Designing a nanobody against ribosomal protein uL24

The site on this target mixes greasy side chains with charged ones and exposed backbone. A binder must cover the nonpolar patches without leaving polar groups buried and unpartnered. The target is large ribosomal subunit protein uL24 from Buchnera aphidicola subsp. Acyrthosiphon pisum, and the binder is a 121-residue nanobody.

Target sequence: MALKLRRNDSVVILTGKDKGKTGIIKNILSLNQVIVKGLNLIKKHQKPVPSQNKSGGIIEKEAPIHISNIAILNPESNKADRIGFRFEEGRKVRFFKSTGKTIQ

Starting nanobody: QVQLVESGGGVVQPGRSLRLSCAASGFTISEYASGWYRQAPGKQRELVASIIHPDEKTYYADSVKGRFTISRDNSKNTMYLQMNSLKPEDTAVYYCAKLTVNEGGGVTLVWGQGTQVTVSS

Structure prediction before any mutation:
């Protein structure tokens, strides 16, 4: 199964404290969870790691976001869109459902 | 309260420039997708240019590529549209808009009041 969302996709947050904000996918953690740069921040207590020169303390870190809570942005429409799949030259590619255009 | 206020419209001759401003209040403009739209008399409102946080990815309608530039000044919470080499067909009411999500999870737009741009000799 090809992943719908990929690193560097532009997305909008649909629920929660960051609802309505946009961002760029930083990491794909699984078929249904992603990290969006700078969003869904939580506080994490980090242990000291002297061998790696880490002193520890409280840091902010992006927590996973379930893909049902985000939507891809179509740059040509400036709107949330849905992702479809089709074959081009024997390769499965993504396309924006609203415009039919291939997503890089 | 979320508000967008356009300014900078006017009457200018073909080939001249205008810079439109969209002052945002009640939210931080740089955290959202936003853009400029225009509506000429008797025509549908069309997207002119958009800009998306955080990479500031931009899109331009083919009719304005190379002539218009969208930008944001985060310190002033303001979005701009620099319009160069204006043509009579650019005559329209220009609106800024911000993407938002309503209570039901639907993605929609919040609009400003619009500013008139008239390009005529």
């Amino acid at each position: 199964m090809a992943l719908k969302l990929r690193r560097n996709d532009s997305v909008v947050i649909l629920t929660g404290k960051d609802k309505g904000k946009t961002g760029i996918i930083k990491n794909i953690l699984s078929l249904n969870q992603v990290i969006v740069k700078g969003l869904n921040l939580i506080k994490k207590h980090q242990k000291p790691v002297p061998s790696q020169n880490k002193s520890g303390g409280i840091i902010e870190k992006e927590a996973p976001i379930h893909i049902s809570n985000i939507a891809i942005l179509n740059p040509e429409s400036n709107k949330a869109d849905r992702i479809g799949f089709r074959f081009e030259e024997g390769r499965k590619v993504r396309f924006f459902k609203s415009t039919g255009k291939t997503i890089q | 309260q979320v508000q967008l206020v356009e300014s900078g419209g006017g009457v200018v001759q073909p080939g001249r420039s205008l810079r439109l401003s969209c002052a945002a209040s009640g939210f931080t403009i740089s955290e959202y997708a936003s853009g400029w739209y225009r509506q000429a008399p008797g025509k549908q409102r069309e997207l002119v240019a958009s800009i998306i946080h955080p990479d500031e990815k931009t899109y331009y309608a083919d009719s304005v590529k190379g002539r218009f530039t969208i930008s944001r000044d985060n310190s002033k919470n303001t979005m701009y549209l620099q319009m160069n080499s204006l043509k009579p067909e650019d005559t329209a009411v220009y609106y800024c808009a911000k993407l938002t999500v309503n209570e039901g999870g639907g993605v929609t737009l919040v609009w400003g009041q619009g500013t008139q741009v008239t390009v005529s000799s």

Nothing here is measured in a laboratory: structures and outcomes alike are computed predictions. Each step mutates the running best, initially the starting nanobody. Numbering is sequential along each chain and follows no antibody scheme.

1. Q: How would you characterise the impact of E31Y, S34T and L99I on the modelled bound state?
A: It is greatly destabilised in the prediction, so the starting design stays. In that design's CDR1, E31 forms a salt bridge with target K21 and a backbone hydrogen bond with target T22, while S34 grazes target N78. In CDR3, L99 rests on target V12. The variant cannot be placed reliably, so its contacts cannot show which mutation is responsible.

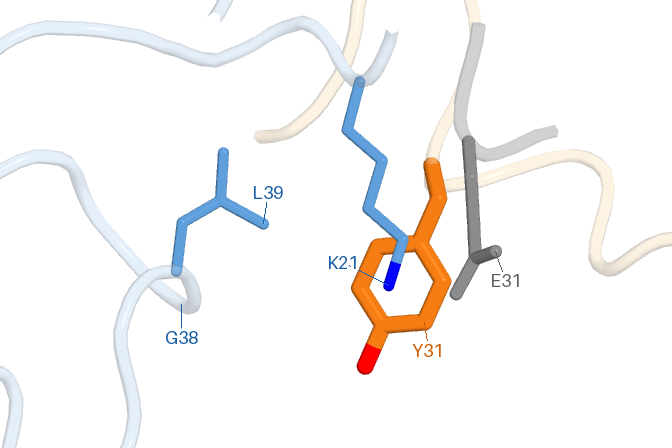
E31Y is shown with the old side chain in gray, the new one in orange, and target K21, G38 and L39 in blue. Only one of the repeated predictions is pictured each time, with dashes for its possible hydrogen bonds; the text counts only contacts that most of the models share.

2. Q: Is predicted binding preserved in the I52T, D55Q, Y59L variant?
A: No, predicted binding is sharply reduced, and the variant is dropped. These CDR2 residues normally pack against the target: I52 on its L73, D55 on its I24, and Y59 on its P75 and E76. No dependable complex emerges after the change. The smaller side chains at 52 and 59 may cover too little nonpolar surface.

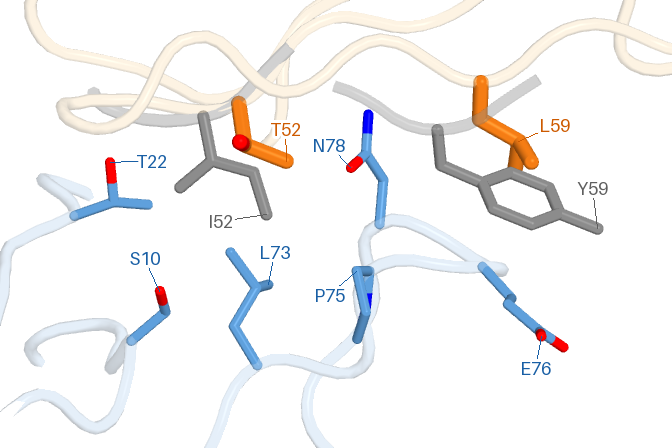
Y59L and I52T are shown with target S10, T22, L73, P75, E76 and N78.

3. Q: In what direction, if any, would E31Y and L99I move predicted binding?
A: Steeply downward, so the starting design remains. The original residues lie against target K21 and V12 respectively, while the variant has no trustworthy docked position. This is step 1 without S34T, so that mutation is not needed for the collapse.

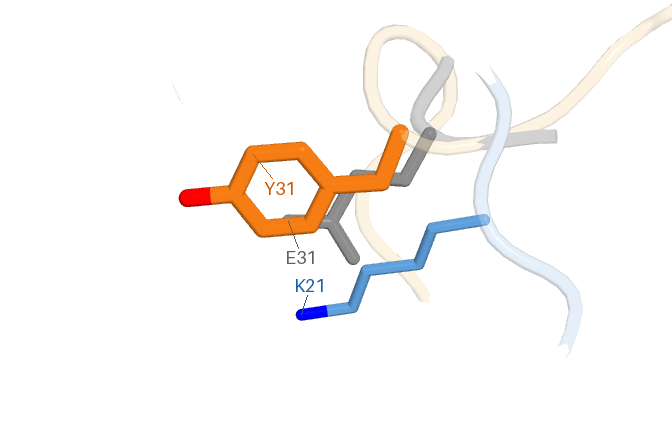
E31Y is shown beside target K21.

4. Q: Would you keep the Y59N, E103A, G105E variant or drop it?
A: Either way; predicted binding hardly shifts, and the running best is unchanged. N59 gives up packing on target E76 but still touches target P75 and adds a hydrogen bond to its backbone, possibly an even trade. In CDR3, positions 103 and 105 lose glancing contacts with target K19 and L14, and N102 loses its backbone hydrogen bond to target K19. These contacts appear dispensable in this combination.

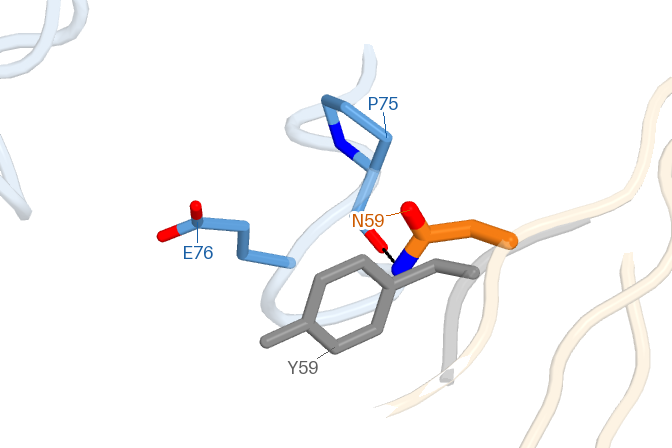
Y59N is shown with target P75 and E76.

5. Q: Is E31Y with S34T predicted to be affinity-enhancing, affinity-reducing or affinity-neutral?
A: Affinity-enhancing in the prediction, and this becomes the running best. Y31 gives up the salt bridge but keeps the packing on target K21 and the backbone bond with target T22. An aromatic ring can lie along the hydrocarbon stem of lysine, which may compensate. T34 still only brushes target N78, and binder K57 loses a hydrogen bond to target S10. Neither mutation can be credited alone. Step 1 differs from this variant only by L99I, however, which isolates that mutation as damaging. Isoleucine branches closer to the backbone and may fit poorly beside target V12.

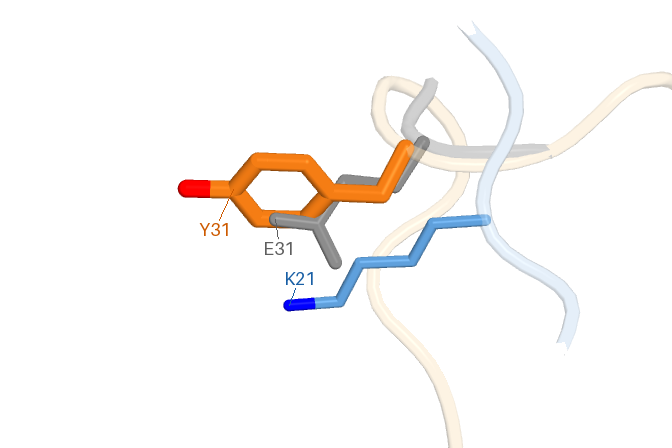
E31Y is shown next to target K21.

6. Q: Are I52Y, E103D and V107F tolerated without loss of predicted affinity?
A: No, much predicted affinity is lost, and none is kept. Y52 leaves target S10, stays on target L73, and reaches target P75 and N78. D103 gains a salt bridge with target K19. In CDR3, V107 touches only target A80, whereas F107 also covers target V12 and L14. Yet binder L99 shifts from target V12 to target K79, and binder K57 comes off target I24. The new rings may displace packing that matters more than what they add.

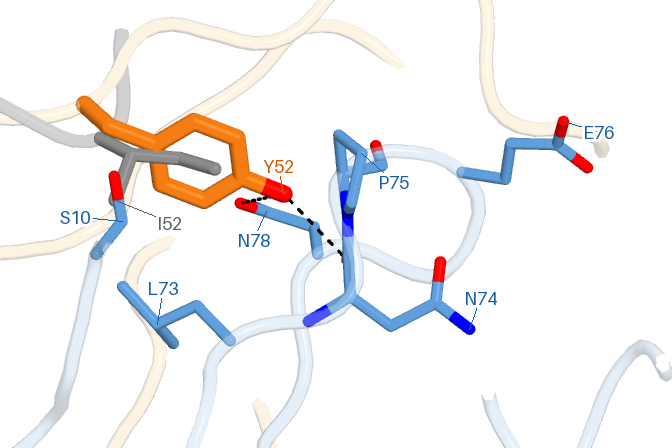
I52Y is shown with target S10, L73, N74, P75, E76 and N78.

7. Q: How would you characterise the impact of H53G and L99I on the modelled bound state?
A: It is predicted to be severely destabilised, and both are discarded. Beforehand, H53 in CDR2 skims target T22, G23 and I24, and L99 sits on target V12; afterwards there is no credible arrangement. This fits the harm already traced to L99I, although glycine could also loosen CDR2.

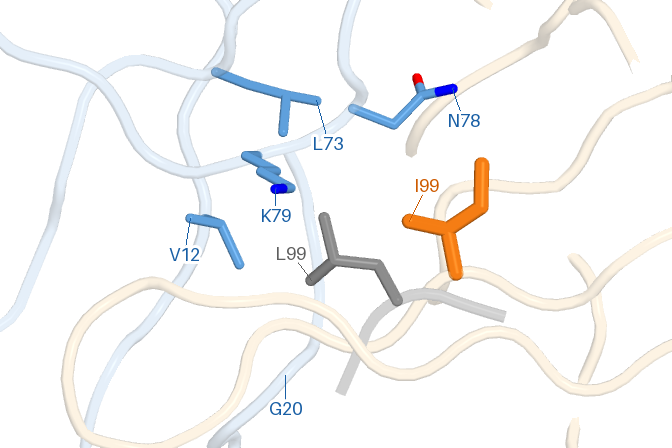
L99I is shown with target V12, G20, L73, N78 and K79.

8. Q: Is predicted binding preserved in the Y32D, G105R variant?
A: No, it is predicted to fall greatly, so the running best stands. Y32 in CDR1 lies across target G20 and K21, while D32 only grazes target G20 and T22. R105 gains packing on target T15 and a hydrogen bond to the backbone of target S68, without rescuing the variant. Glycine leaves backbone exposed, and a flat ring probably covers it better than a short carboxylate does.

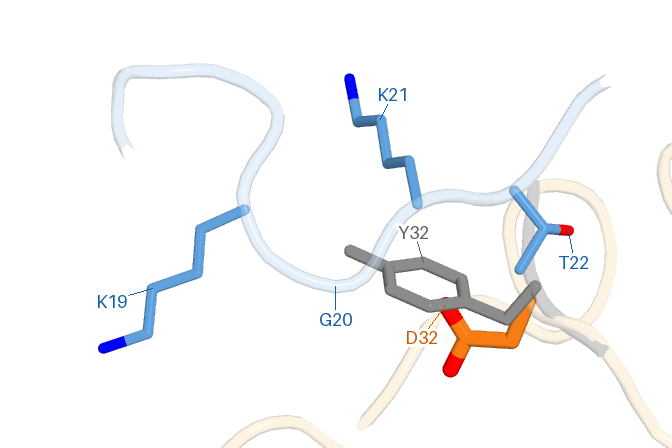
Y32D is shown with target K19, G20, K21 and T22.

9. Q: In what direction, if any, would A33T, G35H and Y59H move predicted binding?
A: Far downward, and nothing is carried forward. In the running best, A33 of CDR1 fits against target T22, G35 lightly touches target N78, and Y59 covers target P75 and E76. The variant finds no reliable placement. Crowding at the two small residues is plausible, but there are no new contacts to confirm it.

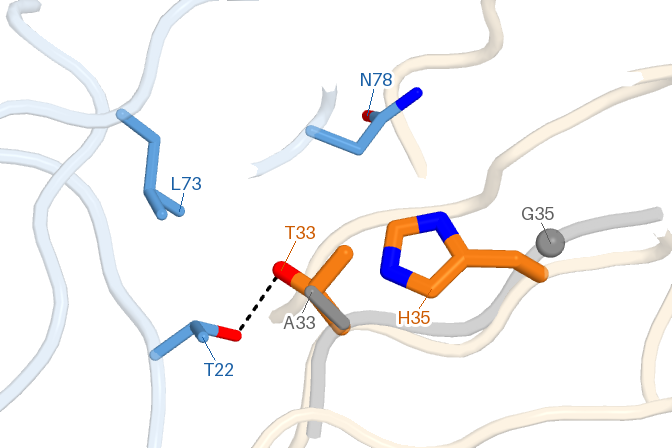
A33T and G35H are shown with target T22, L73 and N78.

10. Q: Would you keep the Y32T, T34Y, E103Q variant or drop it?
A: Drop it; predicted binding suffers. T32 exchanges packing on target G20 and K21 for a backbone hydrogen bond to target T22. Y34 makes a backbone hydrogen bond to target N78, and Q103 stays at the edge of target K19. Binder S50 and H53 gain hydrogen bonds too. These bonds may not repay the lost ring at 32, since polar groups must give up water to form them.

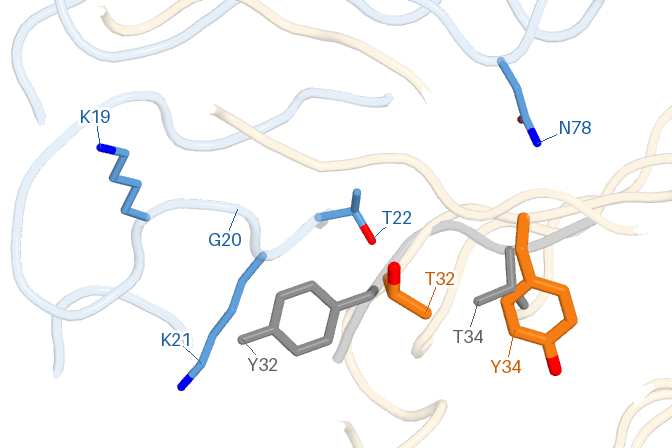
Y32T and T34Y are shown with target K19, G20, K21, T22 and N78.

11. Q: Is the combination of Y31E, H53D and V101W predicted to enhance affinity, reduce it or leave it alone?
A: It is predicted to reduce affinity strongly and is set aside. Y31E undoes part of step 5 beside target K21, and H53D puts a charge near target T22, G23 and I24. V101 in CDR3 nestles among target L14, K19 and G20, where tryptophan may be too large. Without a convincing complex, the cause remains open.

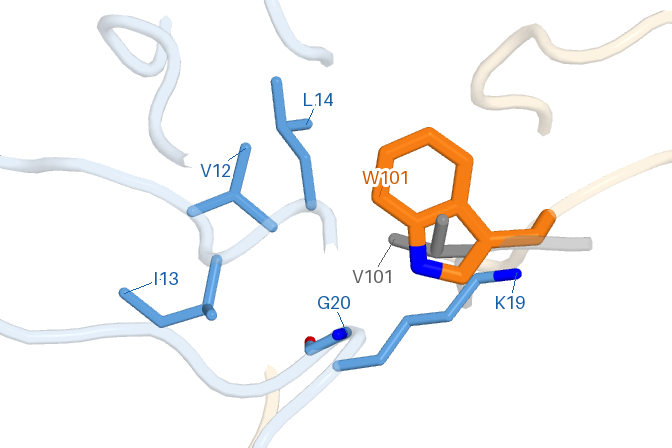
V101W is shown with target V12, I13, L14, K19 and G20.

12. Q: Are K57V, T58I and G106R tolerated without loss of predicted affinity?
A: Yes, and predicted affinity even improves, so all three join the running best. In CDR2, V57 abandons lysine's hydrogen bond to the backbone of target N8 and its packing on target I24. Position 58, previously without a lasting contact, now presses isoleucine against target P75, and binder I52 gains packing on target T22, G23 and I24. Position 106 in CDR3 makes no persistent contact before or after. Closer nonpolar packing by CDR2 is a reasonable explanation, though no mutation is tested alone.

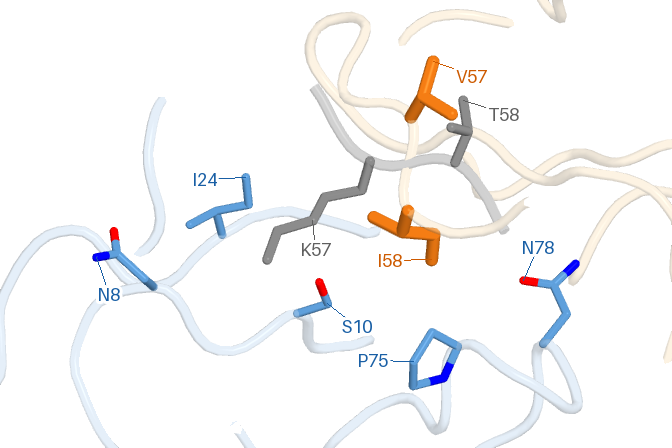
K57V and T58I are shown with target N8, S10, I24, P75 and N78.

13. Q: How would you characterise the impact of S50W and H53Q on the modelled bound state?
A: It is destabilised in the prediction, and the pair is dropped. In CDR2, S50 just reaches target P75 and N78, whereas W50 packs against the latter and hydrogen-bonds to it. H53, which now rests on target L39, gives way to a glutamine bonded to the backbone of target K37, a residue that binder P54 also meets. Losing the leucine contact or accommodating tryptophan may outweigh these gains.

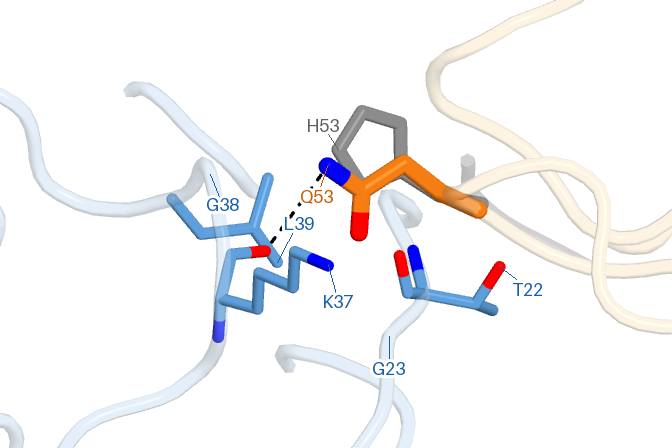
H53Q is shown with target T22, G23, K37, G38 and L39.

14. Q: Is predicted binding preserved in the Y32Q, V107L variant?
A: No, predicted binding drops heavily, and the running best holds. The mutations remove the ring over target G20 and K21 and enlarge the side chain on target A80, and no well-defined complex results. Both positions also change in earlier losing variants, so either could be responsible.

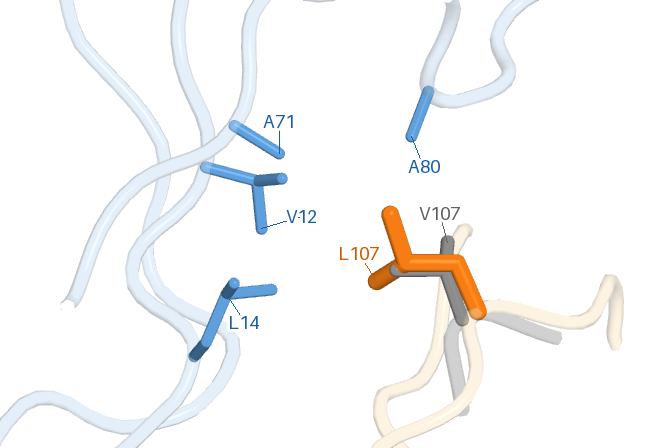
V107L is shown with target V12, L14, A71 and A80.

15. Q: In what direction, if any, would Y31L and V107F move predicted binding?
A: A long way downward, so neither is kept. Y31 now touches target L39 as well as target K21. L31 keeps the lysine contact and the backbone bond with target T22 but misses target L39. F107 again spreads from target A80 onto target V12 and L14, which lose their respective binder partners L99 and V101. Framework L47 also comes off target N78. As in step 6, phenylalanine seems to compete with its own neighbours.

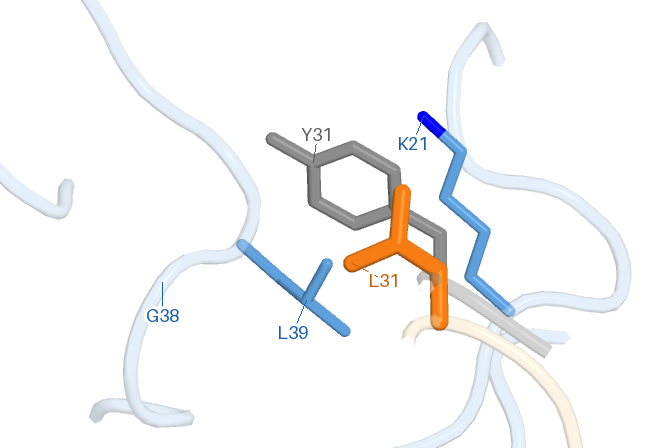
Y31L is shown with target K21, G38 and L39.

16. Q: Would you keep the Y31W, Y59N, V107W variant or drop it?
A: Drop it; predicted binding suffers badly. W31 retains tyrosine's contacts with target K21, L39 and T22. N59 makes the same exchange as in step 4, and W107 touches target K79 as well as target A80. Meanwhile binder I58 leaves target P75, and binder I52 trades target G23 and I24 for target L73. Much of the packing gained in step 12 is undone, which may explain the loss, but the contacts do not reveal which mutation causes it.

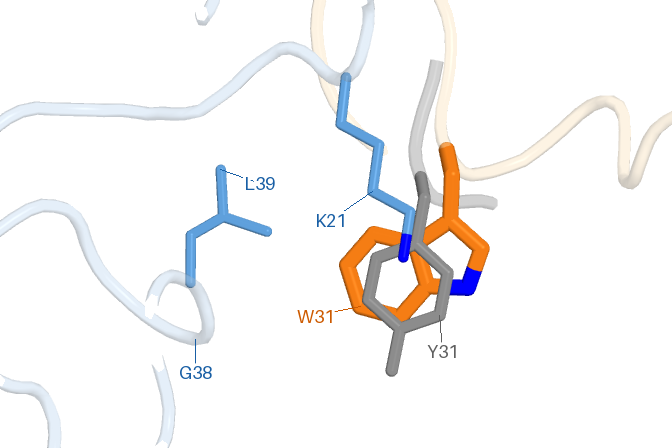
Y31W is shown with target K21, G38 and L39.

The best design overall comes from step 12 and carries E31Y, S34T, K57V, T58I and G106R. It is predicted to bind far better than the starting nanobody, with moderate confidence in the modelled interface.

Final nanobody: QVQLVESGGGVVQPGRSLRLSCAASGFTISYYATGWYRQAPGKQRELVASIIHPDEVIYYADSVKGRFTISRDNSKNTMYLQMNSLKPEDTAVYYCAKLTVNEGGRVTLVWGQGTQVTVSS

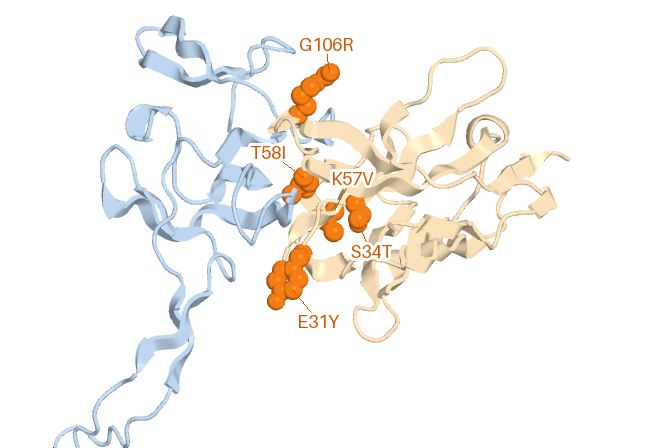
The final complex is shown with the target in pale blue, the binder in pale orange, and side chains that differ from the start as orange spheres.

For this target, the predictions favor snug packing supported by backbone hydrogen bonds. In CDR1, that means tyrosine at 31 against target K21 and L39, tyrosine at 32 over target G20 and K21, and a small alanine at 33, with the backbones of 31 and 33 bonded to target T22. In CDR2, they favor isoleucine at 52 on target S10 and T22 to I24, histidine at 53 on target L39, and isoleucine at 58 on target P75. Binder Y59 and L47 cover the target loop from P75 to N78, although asparagine at 59 is tolerated in one combination. In CDR3, they favor modest aliphatic side chains: leucine at 99 on target V12, valine at 101 by target L14, and valine at 107 on target A80.

The clearest mutation to avoid is L99I. Every variant that removes the ring at 32, replaces I52 or H53, or enlarges V107 also fares worse, though always alongside other mutations. Extra hydrogen bonds, salt bridges and bulky rings are no guarantee of better predicted binding, especially when they come at the cost of existing packing.